# Fitting a nanobody to a DUF3168 protein

How does a binder grip a surface that mixes oily side chains with charges of both signs? Nonpolar groups need cover, while polar groups need partners to replace the water they lose. This is the problem posed by the largely β-stranded site on our target, a DUF3168 domain-containing protein from an unclassified Paenibacillus.

Target sequence: MKAIMPTQTALYNFLKGNATLISKVKGVFDEVPQDQAFPYVVFGEFTSTPYKTFGRGGENVEAVIWVCSRYKGFKEAIDIGGVITELLDGDVDTKLTIAGYEHVMTKYKSAQTQRDNDGTTRYAILTFDILVQKQ

Starting nanobody: QVKLQESGGGLVQPGGSLRLSCASSVPISRLHGMGWYRQAPGKQRELVAGILVNGITDYADSVKGRFTISRDDAKNTVFLQMNSLTTEDTAVYYCNAVEYYRSGELQYWGQGTQVTVSS

Here is the predicted structure of the unmutated complex.
Amino acid sequence: MKAIMPTQTALYNFLKGNATLISKVKGVFDEVPQDQAFPYVVFGEFTSTPYKTFGRGGENVEAVIWVCSRYKGFKEAIDIGGVITELLDGDVDTKLTIAGYEHVMTKYKSAQTQRDNDGTTRYAILTFDILVQKQ
Amino acid sequence: QVKLQESGGGLVQPGGSLRLSCASSVPISRLHGMGWYRQAPGKQRELVAGILVNGITDYADSVKGRFTISRDDAKNTVFLQMNSLTTEDTAVYYCNAVEYYRSGELQYWGQGTQVTVSS
């Protein structure tokens, strides 16, 4: 799990610095402030699995990212989720700056939609594999 | 399924050079890494050189300074330039690719190409 926090920090800085995403959301968070306006992005669970390639060690960091929306329907959550997916694993090879690690690649893994128990909040839940190796 | 095709092996005199190529059936930008292993008669298969999609390379100590691995994403091909060859380099050379699929790691192997260093 040594790569989890550096990877989350790199994702935060990358997403927060993107003008297109920031124009569509009220914030990007690890911990959502009380009374935060919708829509917003929040980090979910991060999972790390060690691996070796050609004798060099690394970690596969599985990152979950939530888009949270109060638009009636899933359109807003899906649209924002599409922006995030294109930024992280789109046509342009994106390099993340991860302290203490070399970013090898990011792969889009899955997405799903979900409603909250309050009946008013819609989610797009995105999962990425982020492969890193120790510097 | 990733299919790998090696070429460039053959017979060469000591001190000579060869260039191995490994063409991939899929974009190599999708693969985590590619590399070369070799196996001499009666010995275990050993890493020769590897290159990751981000350009990081690794070499066995026995080939450092003599061998260079490189990639050409436009051609979906990885190369191994082998210089200053000795009889100790005689082996079947296998191309290897590593891919992540459904959060699992998969490895693919070519059929191998013979390199023979003999006077």

All structures and binding changes here are computational predictions, not observations. Numbering is sequential along each chain rather than by an antibody scheme. Each trial modifies the reference, the best design so far.

## Trial 1: p.Ile56Arg

Binder Ile56, in CDR2, rests against target Arg56 and Glu102. Is arginine here good or bad for binding?

Result: Good, by prediction, and this becomes the reference. The arginine keeps both contacts and forms a salt bridge with Glu102, which probably outweighs repulsion from target Arg56. Elsewhere, binder Arg102 settles against target Lys109.

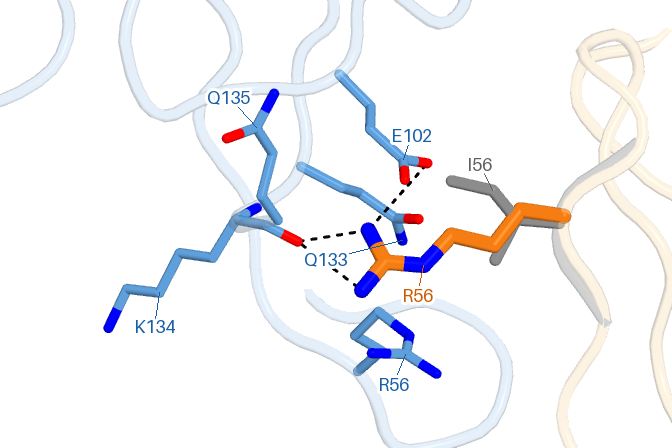
p.Ile56Arg near target Arg56 and Glu102, with the old side chain gray, the new one orange and target residues blue. Each close-up shows one of several predicted models, with close polar atoms joined by dashes; the text goes by what most predictions agree on, which may be fewer bonds.

## Trial 2: p.Gly33Asp and p.Arg56Tyr

Binder Gly33, in CDR1, grazes target Phe54, while binder Arg56 pairs with target Glu102. What would you expect from replacing both?

Result: Expect much weaker binding, with no reliably modelled complex. Losing the salt bridge or crowding a charge beside Phe54 could each be responsible.

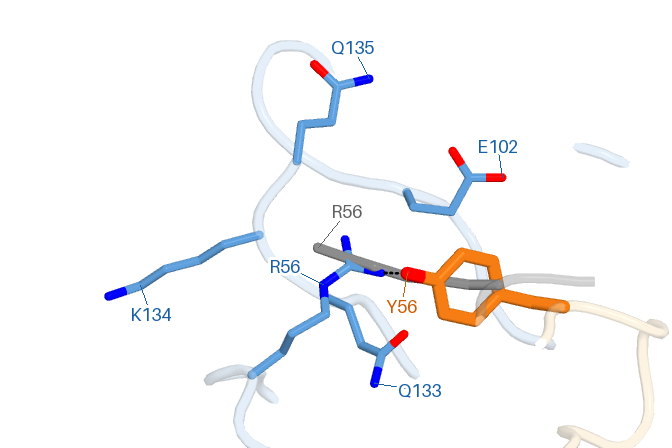
p.Arg56Tyr near target Arg56, Glu102 and Gln133.

## Trial 3: p.Asp58Glu

Binder Asp58, in CDR2, forms a salt bridge with target Arg56. Does the glutamate variant bind less well than the reference?

Result: No, about as well in the prediction, and the reference stays. Glutamate keeps the bridge and reaches target Phe54, while binder Arg102 leaves target Lys109. Either acid apparently serves.

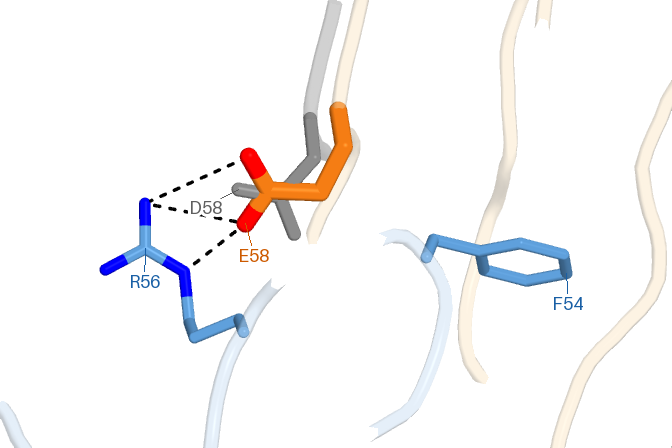
p.Asp58Glu beside target Phe54 and Arg56.

## Trial 4: p.Gly50His and p.Asp58Asn

Binder Gly50, in CDR2, skims target Phe54, and Asp58 pairs with target Arg56. After both substitutions, does the binder attach better?

Result: No, it is predicted to attach far less well. His50 leans on Phe54, but neutral Asn58 loses the salt bridge, and binder His32 switches its hydrogen bond from target Thr53 to Tyr51. Crowding, lost charge or both may be to blame.

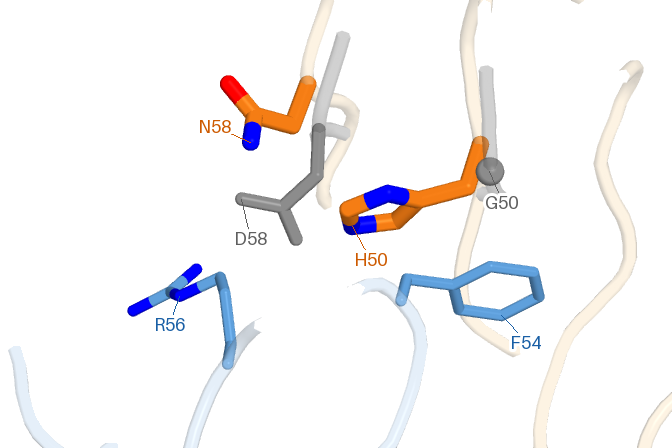
p.Gly50His and p.Asp58Asn beside target Phe54 and Arg56.

## Trial 5: p.Asn54Pro

Binder Asn54, in CDR2, hydrogen-bonds to the backbone of target His103 and touches Val104. How would proline change the interaction?

Result: It would weaken it greatly, by prediction, leaving no dependable pose. Proline cannot donate a hydrogen bond and may also distort the loop.

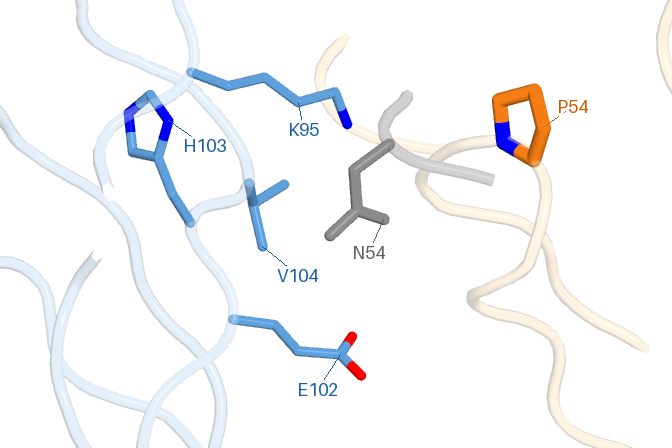
p.Asn54Pro, overlaid on the earlier pose, near target His103 and Val104.

## Trial 6: p.Gly35Leu

Binder Gly35, in CDR1, makes only glancing contact with target Phe54. Is leucine good or bad here?

Result: Very bad, in the prediction, and the binder cannot be placed with confidence. Leucine suits an aromatic neighbor chemically, but there is probably no room for it.

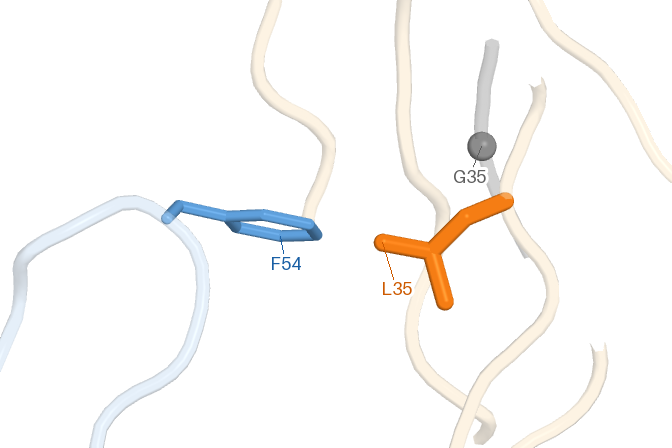
p.Gly35Leu beside target Phe54.

## Trial 7: p.Ser29Arg and p.Arg102Leu

Binder Ser29, in CDR1, has no lasting target contact, and Arg102, in CDR3, lies against target Lys109. What would you expect from this pair?

Result: Expect stronger binding, probably, and both substitutions enter the reference. Arg29 forms a salt bridge with target Asp93 and a hydrogen bond to the Gly90 backbone. Leu102 only brushes target Lys109 and Asp129, but binder Ser103 now hydrogen-bonds to both, while binder Tyr100 loses its backbone bond to target Lys107. A new charge pair and relief of repulsion may both help; neither is tested alone.

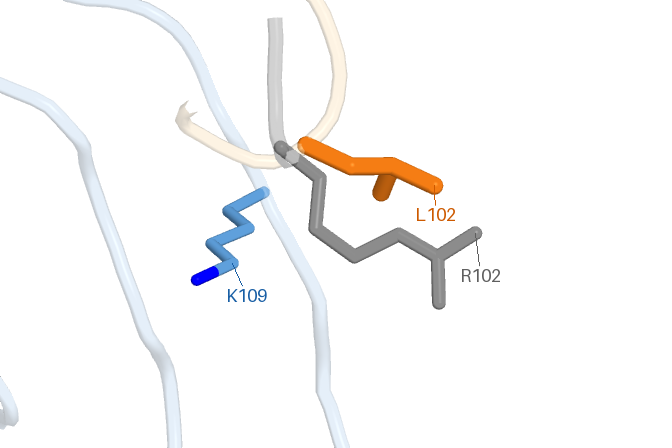
p.Arg102Leu beside target Lys109.

## Trial 8: p.Asp58Leu and p.Ser103Gly

Binder Asp58 pairs with target Arg56, and Ser103, in CDR3, hydrogen-bonds to target Lys109 and Asp129. Does this variant bind less well than the reference?

Result: Yes, far less well in the model. Leu58 touches Arg56 without offsetting its charge, and Gly103 loses the hydrogen bonds. Two polar anchors vanish together, so we cannot divide the cost.

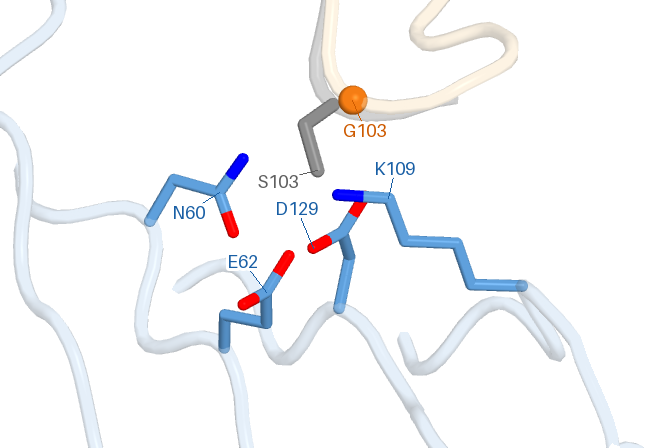
p.Ser103Gly near target Asn60, Lys109 and Asp129.

## Trial 9: p.Met34Val and p.Asn54His

Binder Met34, in CDR1, scarcely meets target Phe54, while Asn54 bonds to the target His103 backbone. Does the binder attach better with both replaced?

Result: No, its predicted attachment is far poorer. Val34 remains marginal, and His54 keeps touching target Val104 but bonds to Glu102 instead of His103. The new bond may be a poor replacement, or valine may disturb the nanobody's core.

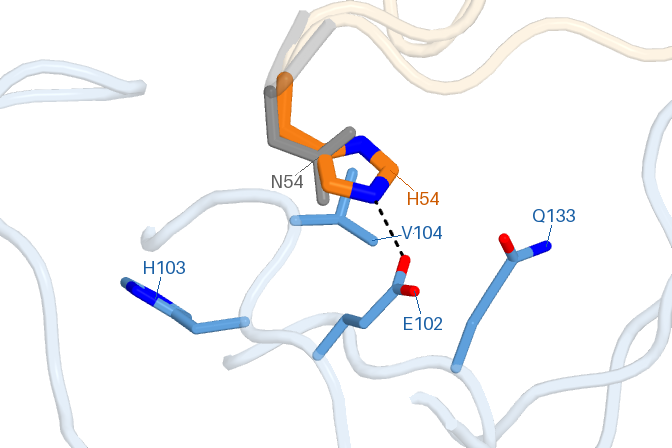
p.Asn54His near target Glu102, His103 and Val104.

## Trial 10: p.Gly50Arg

Binder Gly50 lies at the fringe of target Phe54. How would arginine, on its own, change the interaction?

Result: It is predicted to weaken it severely, and no trustworthy pose emerges. Together with the histidine variant, this suggests that the position has little room for bulk.

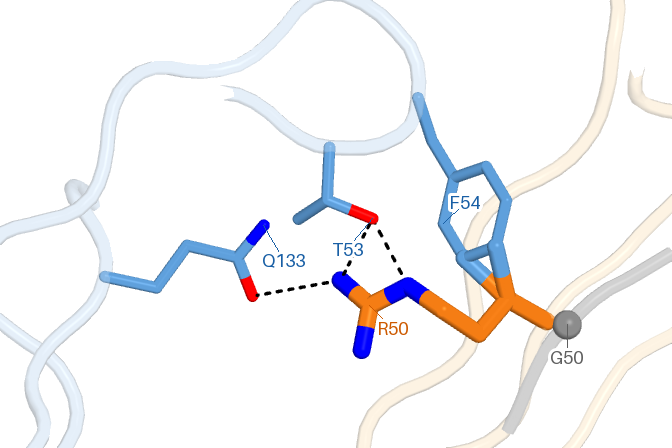
p.Gly50Arg near target Thr53 and Phe54.

## Trial 11: p.Tyr100Trp

Binder Tyr100, in CDR3, sits against target Tyr51 and Leu131. Is the larger ring good or bad for binding?

Result: Good, as computed, and tryptophan joins the reference. It keeps both contacts, extends to target Asn60, Lys107 and Asp129, and hydrogen-bonds to Asp129. A broad ring with a hydrogen-bond donor seems to suit this mixed patch.

Other contacts shift too. Binder Arg56 moves from target Glu102 toward Gln133, binder Thr57 gains a backbone bond to target Arg56, and binder His32 loses its bond to target Thr53.

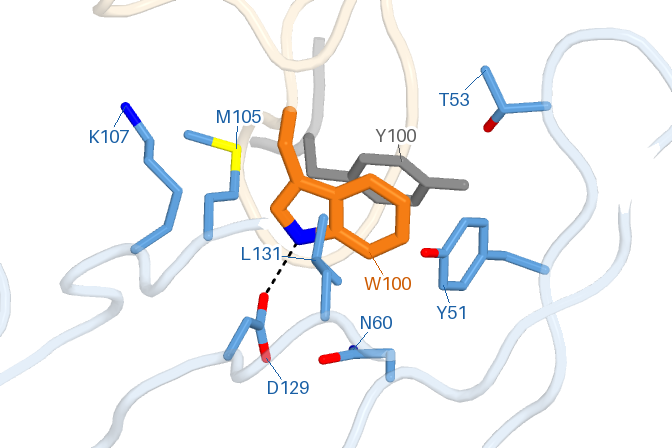
p.Tyr100Trp among target Tyr51, Asn60, Lys107, Asp129 and Leu131.

## Trial 12: p.His32Ala

Binder His32, in CDR1, nestles among target Tyr51, Thr53, Met105 and Leu131. What would you expect from alanine?

Result: Expect much weaker binding. Alanine hardly reaches target Val104, Met105 and Leu131, probably leaving this nonpolar patch poorly covered.

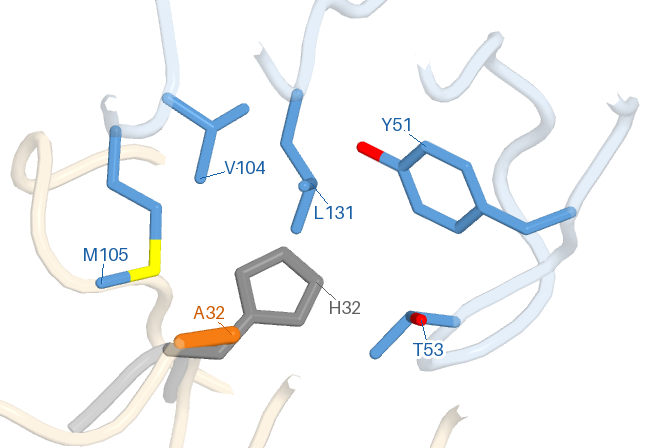
p.His32Ala near target Tyr51, Thr53, Val104, Met105 and Leu131.

## Trial 13: p.Ile51Asp and p.Asn96Phe

Binder Ile51, in CDR2, and Asn96, in CDR3, each touch target Phe54 only lightly. Does the double variant bind less well than the reference?

Result: Yes, far less well by prediction, with no credible pose. Aspartate may put a charge into the nanobody's core, or phenylalanine may crowd the interface.

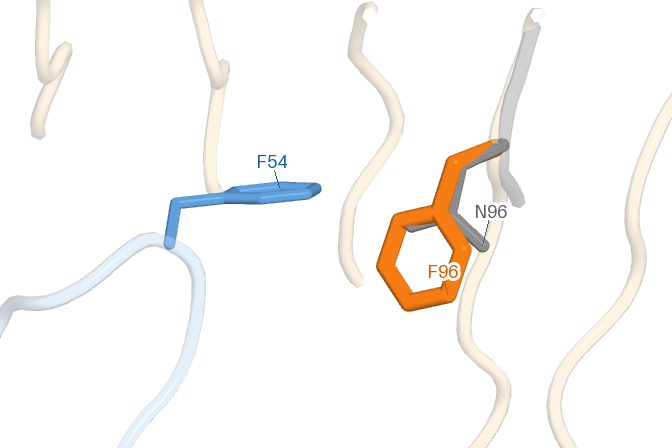
p.Asn96Phe, overlaid on the earlier pose, beside target Phe54.

## Trial 14: p.Thr57Asp

Binder Thr57, in CDR2, hydrogen-bonds through its backbone to target Arg56. With aspartate, does the binder attach better?

Result: No, about as before in the prediction, so we keep threonine. The bond disappears and Asp57 forms no salt bridge, suggesting that this contact contributes little.

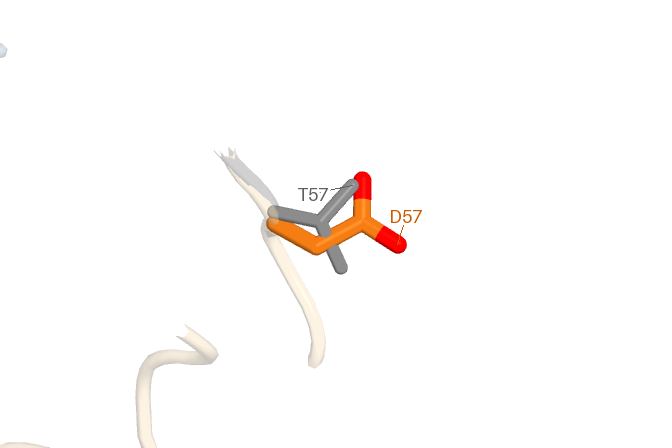
p.Thr57Asp, with no target residue close enough to draw.

## Trial 15: p.Ile51Tyr

Binder Ile51 has only a marginal contact with target Phe54. How would tyrosine change the interaction?

Result: It would weaken it sharply, the model predicts. Tyrosine gains no contact, while binder Leu52, Arg56 and Thr57 lose contacts with target Val104, Gln133 and Arg56, respectively. As the aspartate variant also allows, isoleucine may support the shape of CDR2.

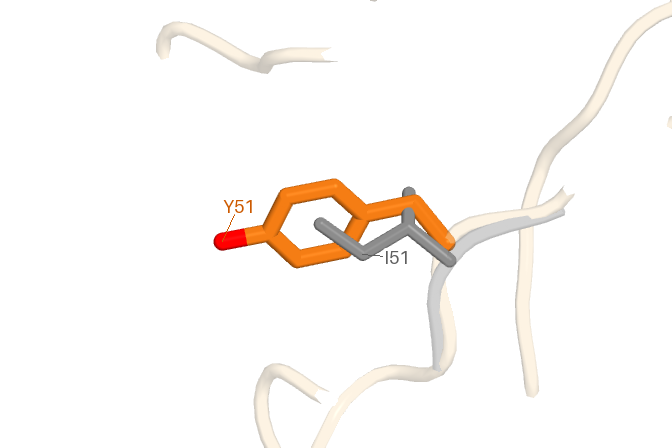
p.Ile51Tyr, with no target residue near enough to show.

## Trial 16: p.His32Leu

Binder His32 still contacts target Tyr51, Thr53, Met105 and Leu131. Is leucine good or bad for binding?

Result: Good, by prediction, and this becomes the reference. Leucine keeps Thr53, Met105 and Leu131 but gives up Tyr51, so added contacts do not explain the gain. It is plausibly easier to bury than histidine, while providing bulk that alanine lacks.

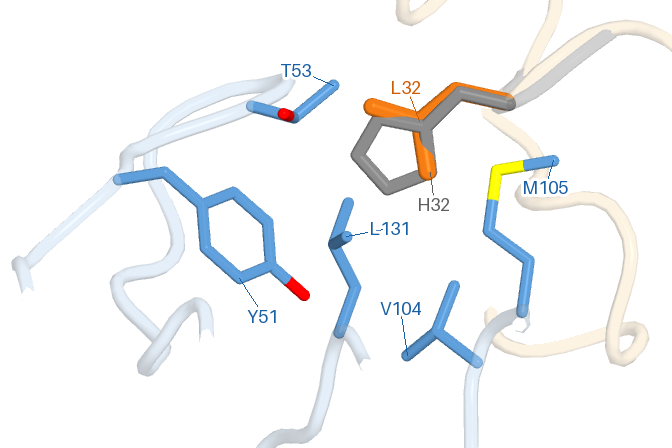
p.His32Leu near target Tyr51, Thr53, Val104, Met105 and Leu131.

## What this target wants

The best design carries p.Ser29Arg, p.His32Leu, p.Ile56Arg, p.Tyr100Trp and p.Arg102Leu. It is predicted to bind far better than the starting nanobody, with a confidently modelled interface.

Final nanobody: QVKLQESGGGLVQPGGSLRLSCASSVPIRRLLGMGWYRQAPGKQRELVAGILVNGRTDYADSVKGRFTISRDDAKNTVFLQMNSLTTEDTAVYYCNAVEWYLSGELQYWGQGTQVTVSS

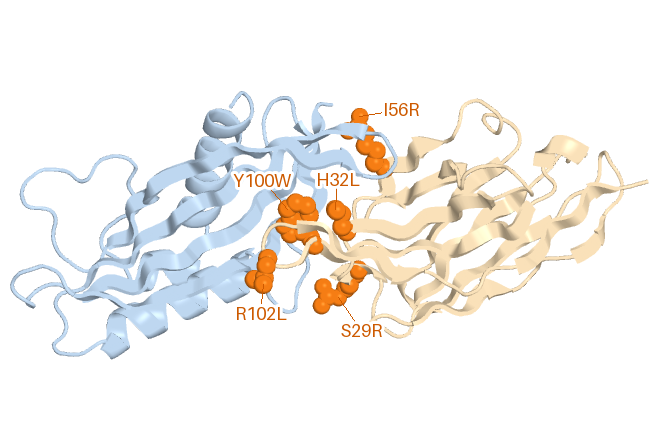
The final complex, with the target pale blue, the binder pale orange and side chains that differ from the start as orange spheres.

The predictions favor a well-fitted nonpolar center. Binder Leu32 covers target Met105 and Leu131, while Trp100 spans Tyr51 and Leu131 and bonds to Asp129. Binder Tyr37, Leu47, Leu52 and Val98, never varied here, surround target Phe54.

Around that center, they favor matched polar partners: an acid at binder position 58 for target Arg56, Asn54 for the target His103 backbone, and Ser103 for target Lys109 and Asp129. Binder Arg56 ends up bonded to target Gln133 and the Lys134 backbone. Binder Arg29, facing target Asp93, and an uncharged residue at 102 are supported only as a pair.

They disfavor bulk at binder glycines 35 and 50, replacing Ile51, shrinking position 32 to alanine, and proline at 54. A residue that hardly touches the target may still be one that the predicted fit depends on.